# Substitutions in a nanobody modelled against ribonuclease P protein component 4

The starting design was a 116-residue nanobody (VHH), modelled with all three CDRs against archaeal ribonuclease P protein component 4. All structures were computed rather than measured, so every effect on binding described here is a prediction.

Target sequence: MSQKLAEERIRILFEEAEKRPQYAERYLKLAEKIGMRTEISIPRDLEKKYCSECYTVLRPGDNCKVRINSKNKIVEYKCLECGNTARHGYQ

Starting design: EVQLVESGGGLVQAGGSLGLSCSASGLTARIFKSGWYRQAPGKQREFVARINYDGRTSYADTVKGRFTISRDNAKNTVYLQMNSLKPEDTAVYYCSSYDENFNEYWGQGTLVTVSS

Here is the predicted structure of the unmutated complex.
Amino acid sequence: MSQKLAEERIRILFEEAEKRPQYAERYLKLAEKIGMRTEISIPRDLEKKYCSECYTVLRPGDNCKVRINSKNKIVEYKCLECGNTARHGYQ
Amino acid sequence: EVQLVESGGGLVQAGGSLGLSCSASGLTARIFKSGWYRQAPGKQREFVARINYDGRTSYADTVKGRFTISRDNAKNTVYLQMNSLKPEDTAVYYCSSYDENFNEYWGQGTLVTVSS
Repeated sequence: MSQKLAEERIRILFEEAEKRPQYAERYLKLAEKIGMRTEISIPRDLEKKYCSECYTVLRPGDNCKVRINSKNKIVEYKCLECGNTARHGYQ
Repeated sequence: EVQLVESGGGLVQAGGSLGLSCSASGLTARIFKSGWYRQAPGKQREFVARINYDGRTSYADTVKGRFTISRDNAKNTVYLQMNSLKPEDTAVYYCSSYDENFNEYWGQGTLVTVSS
């Protein structure tokens, strides 16, 4: 599978995970497995959409608390399902 | 059978440094992601650091800037370099790994004691 096709498949799996939260863990794990086998990273825009600990689609205001740390120019995404906090730079 | 074995623990003075390693044996599938966790006496196990298959890393707030996770895929070994150690870092440190089929493995732990 080419890396271009792999990225397309990863994006489709993220779309399906958003549409069908009950299957999200399966789709997101498959997306990561495709990335590992084809040696590509999950795209950075998709990294903030899910919890990589419990494989939940993050919906700020619902299952995810978002905090801005303006001193360090980061956004913190706390998954309320498992308590993991991810940090992403903003600009 | 898959076994993770931590090593490198010991006694170190505050402000010092210590390197931990975690070697995997018996693997039949590639390691997908690895992490370090720690448990102080009387406390719940807490996340310390993680490294994904693509080399992206994440750290707990309490260790960011002081600890560095790294990996040598050829040796199936994960490392945790701990600098600027504090007494609060005293704990049993456990490594964990997931293989490409999402089987989870844990080591038995290695004790790190930081004296003031």

Residues are numbered sequentially along each chain, without an antibody numbering scheme. In CDR1, Phe32 lay against the target's helical Glu32 and Met36, while Lys33 formed a salt bridge with that glutamate and hydrogen bonds to the target's Ser52 backbone and Tyr55. In CDR2, Tyr53 covered the target's Gly35 and Met36, and Arg50 and Arg56 paired with its Glu53 and Glu47, respectively. Phe102 of CDR3 rested on the target's Lys29 and Tyr55, and framework Asp61 reached its Arg87.

Each trial altered the parent sequence, meaning the best design up to that point, and was compared with it.

## 1. F32Y+R56N

Under F32Y+R56N, predicted affinity fell sharply, and the complex could not be modelled reliably. The binder's Phe32 gained a hydroxyl where it had touched the target's Glu32 and Met36, while Arg56 gave up the charge that had paired with the target's Glu47. Either substitution, or both, could have been responsible.

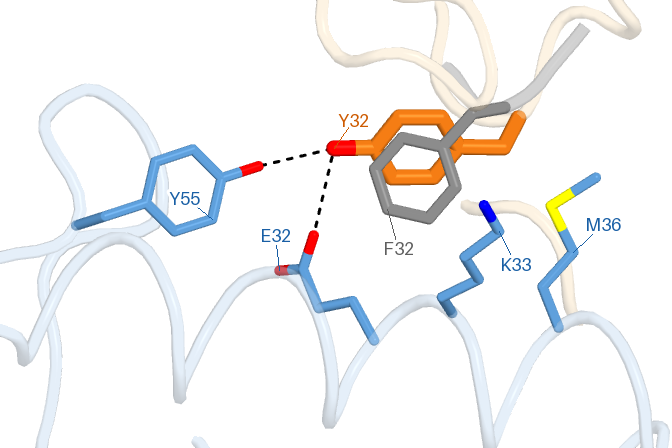
F32Y beside target Glu32, Lys33, Met36 and Tyr55, with the old side chain gray, the new one orange and target residues blue. In every panel, a dashed line is a polar contact in that particular model; the discussion ignores those that don't recur across predictions.

## 2. R56I

In the model, R56I appeared to leave the binder much worse at binding, with no dependable placement on the target. Besides its salt bridge to target Glu47, Arg56 had hydrogen-bonded to the target's Ile42 backbone. An isoleucine side chain can do neither, which probably explained the loss.

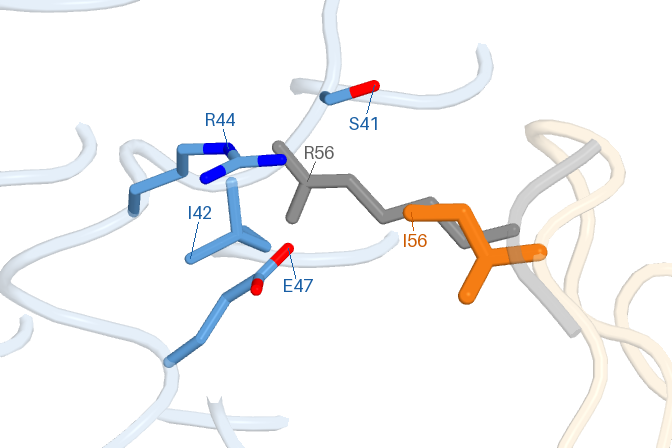
R56I near target Ser41, Ile42, Arg44 and Glu47.

## 3. R56Y

Against the parent sequence, the R56Y variant lost heavily on predicted affinity, and its binding geometry was uncertain. Tyrosine offers bulk and a hydrogen-bonding hydroxyl but no positive charge, suggesting that those properties could not replace an ion pair with the target's Glu47.

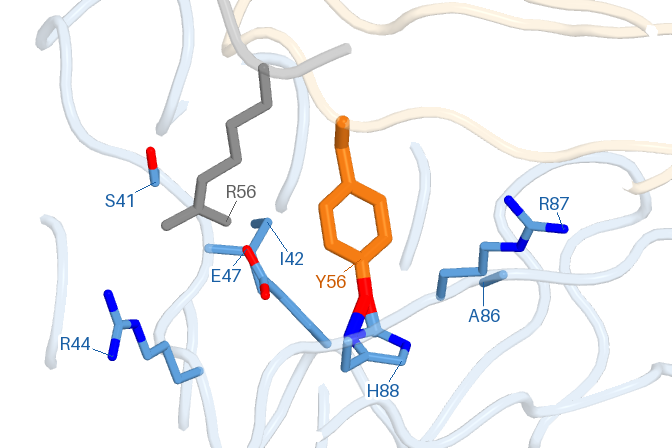
R56Y with target Ser41, Ile42, Arg44, Glu47 and Ala86 to His88.

## 4. K33R

The K33R variant was predicted to lose affinity. The binder's Lys33 had linked the target's helical Glu32 to Ser52 and Tyr55 in a loop. Arginine preserved the charge in a longer, broader side chain, but no trustworthy arrangement emerged to show why it fared worse in this background.

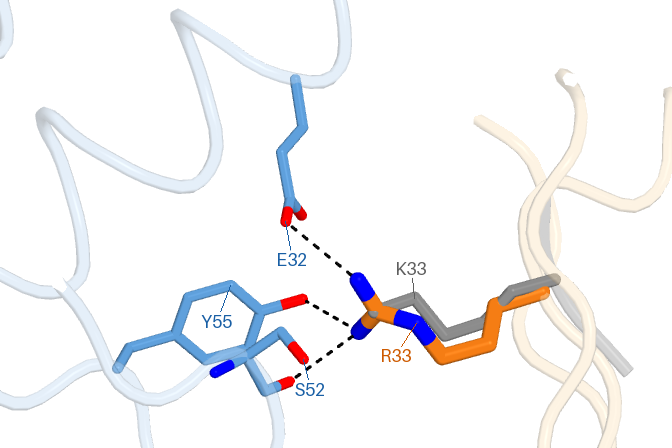
K33R among target Glu32, Ser52 and Tyr55.

## 5. Y53W

Under Y53W, predicted affinity moved upward. Like the tyrosine, the binder's Trp53 covered the target's Gly35 and Met36 and hydrogen-bonded to its Ile40 backbone, but it also reached Glu32 and Ile42. The larger ring probably made better use of the space that glycine leaves on a helix surface. Elsewhere, binder Arg30 gained a salt bridge to target Glu39, and binder Arg56 settled against target Arg44. This variant became the parent sequence.

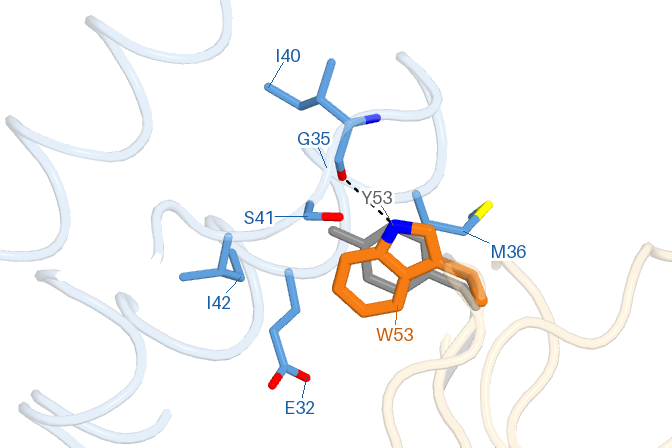
Y53W with target Glu32, Gly35, Met36 and Ile40 to Ile42.

## 6. R56K

In the model, R56K left the binder about as good at binding as before. Lysine kept the salt bridge to target Glu47 while giving up arginine's hydrogen bond to the Ile42 backbone and its packing on Arg44 and Glu47. Binder Asn101 also formed a hydrogen bond to target Lys33. Together with the isoleucine and tyrosine results, this pointed to charge as the main requirement at position 56. The parent sequence was retained.

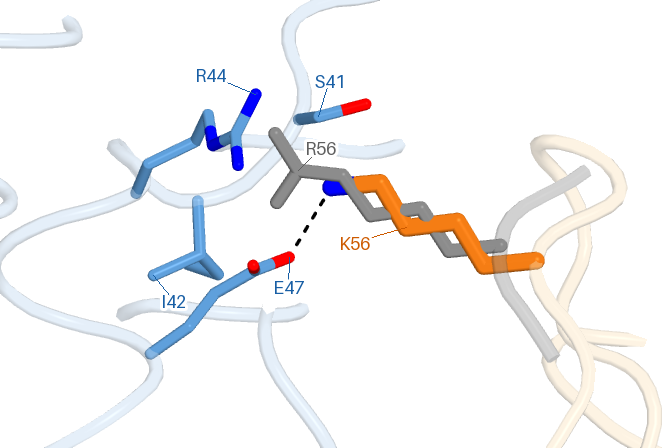
R56K near target Ser41, Ile42, Arg44 and Glu47.

## 7. F32V+R50K

Against the parent sequence, F32V+R50K lost on predicted affinity and could not be positioned with confidence. The binder's Phe32 had touched target Met36, and its Arg50 had engaged target Ser52 and Glu53. Valine has less reach than phenylalanine and lysine fewer hydrogen-bond donors than arginine, but their effects could not be separated.

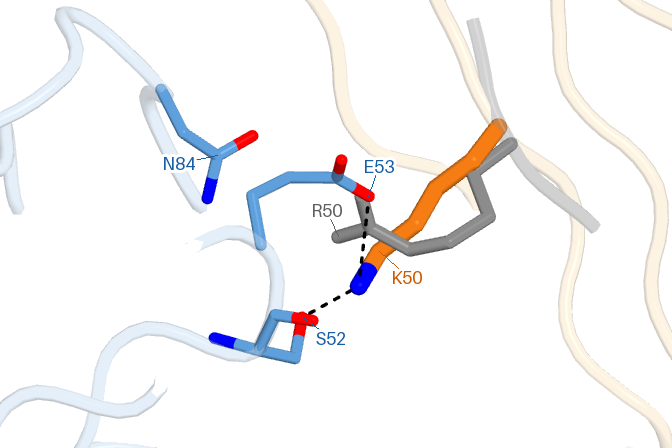
R50K beside target Ser52, Glu53 and Asn84.

## 8. Y98R

The Y98R variant was predicted to gain affinity. Tyr98 in CDR3 had made no lasting contact, whereas arginine formed a salt bridge with the target's Glu53 and hydrogen bonds to its Ser52 backbone and Tyr55. A long, positively charged donor evidently suited this polar, acidic loop. Binder Arg56 also came to rest on target Ser41, and the variant became the parent sequence.

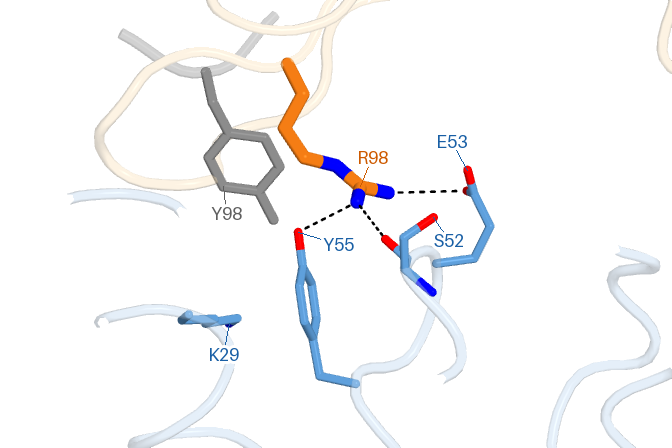
Y98R with target Lys29, Ser52, Glu53 and Tyr55.

## 9. W53L

Under W53L, predicted affinity dropped steeply, and no reliable complex was obtained. The binder's Trp53 had spread across the target's Glu32, Gly35, Met36 and Ile42 and hydrogen-bonded to the backbone at Gly35 and Ile40. Leucine is smaller and has no side-chain donor, so hydrophobicity alone seemed insufficient.

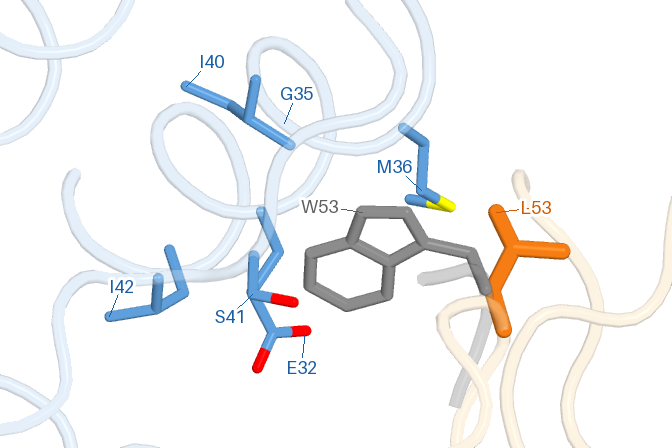
W53L with target Glu32, Gly35, Met36 and Ile40 to Ile42.

## 10. W53R+Y59F

In the model, W53R+Y59F appeared to leave the binder far worse at binding, with its orientation unresolved. Arginine put a flexible, charged chain where Trp53 had covered the target's Gly35 and Met36. Binder Tyr59 had only grazed target Arg87, making the lost tryptophan the likelier cause, although this was not tested separately.

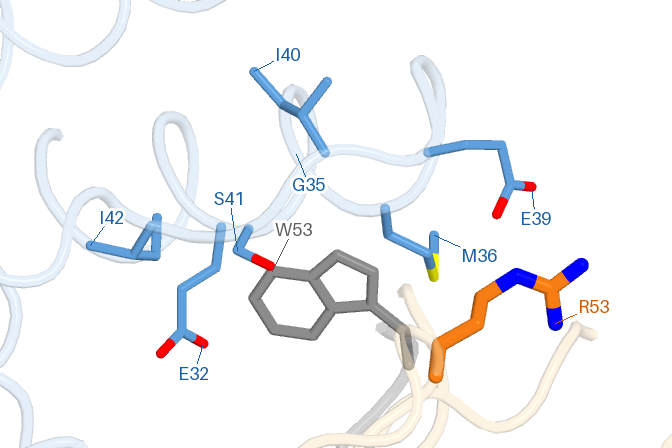
W53R, laid onto the parent sequence's pose, with target Glu32, Gly35, Met36 and Glu39 to Ile42.

## 11. R30V+F102Y

Against the parent sequence, R30V+F102Y lost on predicted affinity. Binder Val30 lacked arginine's packing on target Met36 and its salt bridge to Glu39. Binder Tyr102 stayed on target Lys29 and added hydrogen bonds to that residue's backbone and to Glu32, but no longer lay against Tyr55. Binder Trp53 also lost its bond to the target's Gly35 backbone. The new hydrogen bonds apparently did not offset these losses, and neither substitution could be singled out.

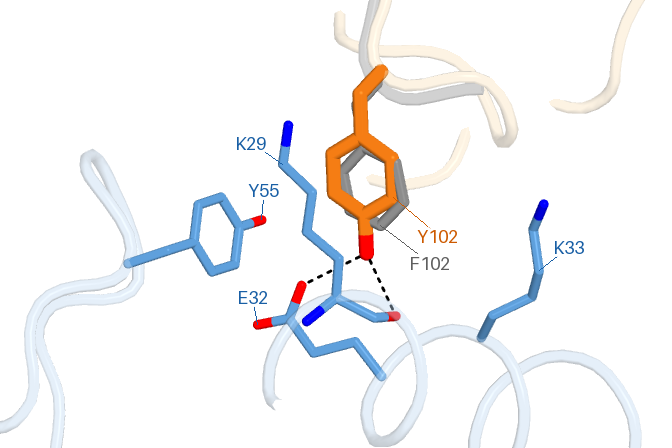
F102Y beside target Lys29, Glu32, Lys33 and Tyr55.

## 12. F102A

The F102A variant was predicted to lose a great deal of affinity, and its placement was uncertain. The binder's Phe102 had rested on the target's Lys29 and Tyr55, whose aliphatic stem and ring offer nonpolar surface. A methyl group was presumably too small to cover them.

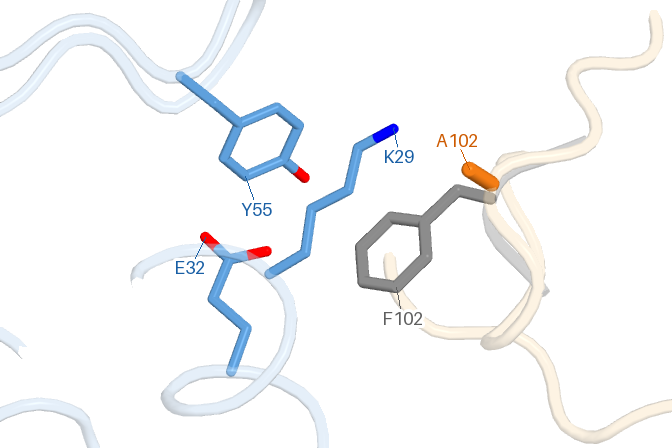
F102A, laid onto the parent sequence's pose, with target Lys29, Glu32 and Tyr55.

## 13. F32L+K33R

Under F32L+K33R, predicted affinity rose greatly. Binder Leu32 kept the contact with target Met36. Binder Arg33 kept the links to the target's Glu32 and Ser52 backbone and added a hydrogen bond to Tyr55, which lysine had lacked in the parent sequence. Framework Tyr37 bonded to target Glu53, while binder Trp53 shifted from target Glu32 onto Glu39 and Ile40, losing its backbone hydrogen bonds.

K33R alone had been unfavorable in trial 4, so its effect may have depended on Leu32 or on the intervening Y53W and Y98R. Neither substitution could be credited alone, and both entered the parent sequence.

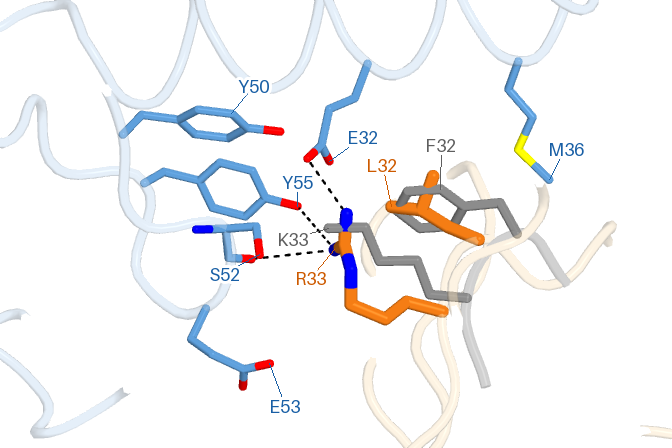
F32L+K33R with target Glu32, Met36, Tyr50, Ser52, Glu53 and Tyr55.

## 14. R30S+E104D

In the model, R30S+E104D left the binder no clearly better or worse at binding. Binder Ser30 only brushed target Met36, giving up arginine's backbone hydrogen bond there and its salt bridge to Glu39, while position 104 made no stable contact with either side chain. Binder Tyr37 lost its bond to target Glu53, but a new salt bridge from binder Glu100 to target Arg37 may have compensated. Arg30 thus seemed dispensable in this setting, and the parent sequence was kept.

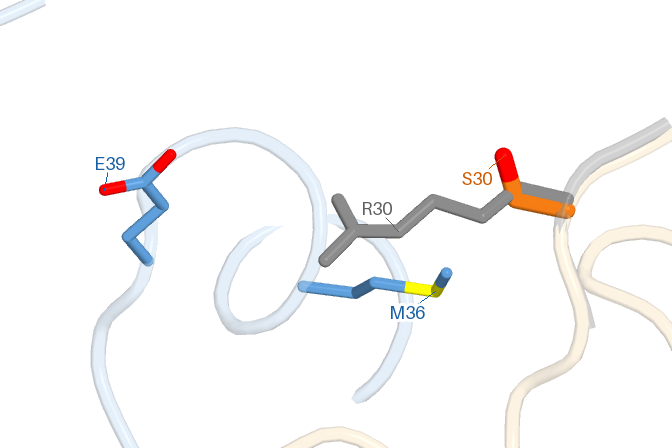
R30S near target Met36 and Glu39.

## 15. R56K+N101D

Against the parent sequence, R56K+N101D roughly tied on predicted affinity and was not carried forward. Binder Lys56 again kept only the pairing with target Glu47, and binder Asp101 turned a hydrogen bond with target Lys33 into a salt bridge. Framework contacts from Tyr37 to target Glu53 and from Lys64 to target Arg87 lapsed. The added ion pair brought no evident net benefit.

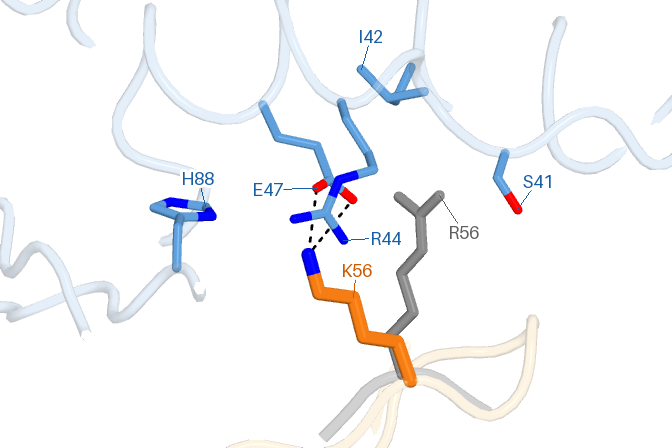
R56K with target Ser41, Ile42, Arg44, Glu47 and His88.

## 16. N101S

The N101S variant was predicted to keep about the affinity of the parent sequence, which stayed in place. The shorter serine lost the hydrogen bond to target Lys33, and binder Lys64 again left target Arg87. With asparagine, aspartate and serine all tolerated, the contact at position 101 probably contributed little.

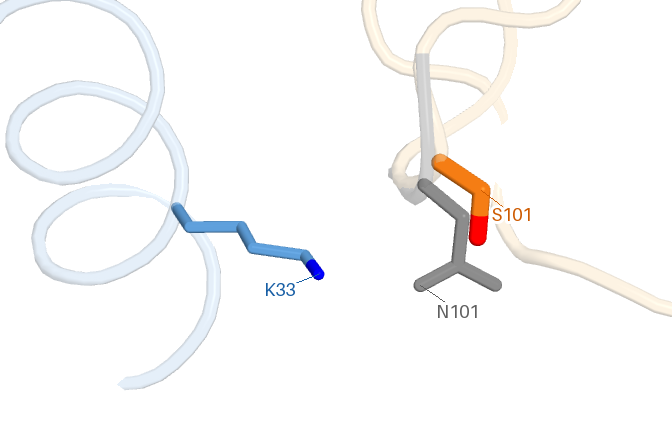
N101S beside target Lys33.

## 17. F102L

Under F102L, predicted affinity moved downward. Binder Leu102 still touched target Lys29 but no longer reached Tyr55. Hydrogen bonds from binder Arg33 to target Tyr55 and from binder Asn101 to target Lys33 also disappeared. The milder loss than with alanine suggested that leucine replaced only part of the ring's packing.

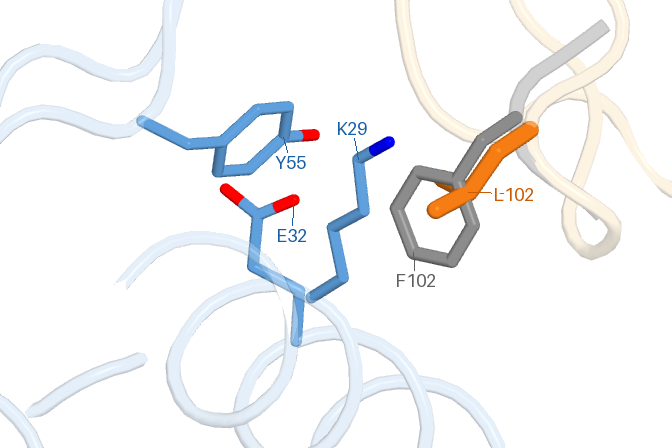
F102L with target Lys29, Glu32 and Tyr55.

## The final design and the target's preferences

The best design came from trial 13 and carried F32L+K33R+Y53W+Y98R. It was predicted to bind far better than the starting design, and its interface was modelled with confidence.

Final design: EVQLVESGGGLVQAGGSLGLSCSASGLTARILRSGWYRQAPGKQREFVARINWDGRTSYADTVKGRFTISRDNAKNTVYLQMNSLKPEDTAVYYCSSRDENFNEYWGQGTLVTVSS

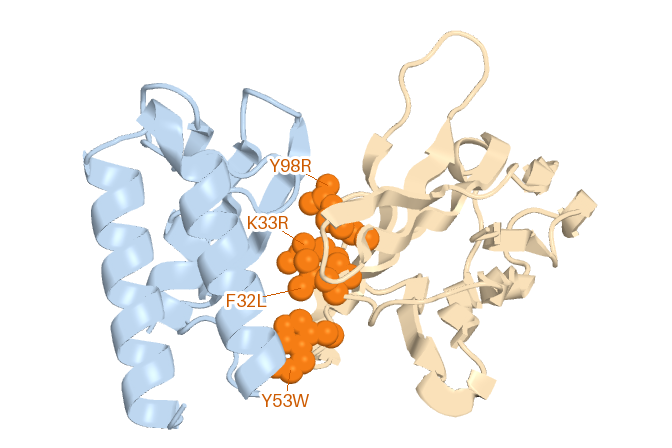
The final complex, with the target pale blue, the binder pale orange and side chains that differ from the start shown as orange spheres.

The predictions favored two aromatic anchors on the binder: tryptophan at position 53 over the target's Gly35 and Met36, and phenylalanine at 102 against its Lys29 and Tyr55. Around these, they favored positive charges facing the target's glutamates. Position 56 accepted arginine or lysine opposite Glu47, and arginine at 98 suited the loop bearing Ser52, Glu53 and Tyr55. Arginine at 33, facing target Glu32, was favored only in the later background, together with leucine at 32 against target Met36. Binder Arg50 remained paired with target Glu53 but was never varied alone.

Binder positions 30, 101 and 104 appeared more permissive, at least in the combinations tried. The predictions argued most clearly against removing the positive charge at position 56 and against replacing either aromatic anchor with a smaller aliphatic side chain.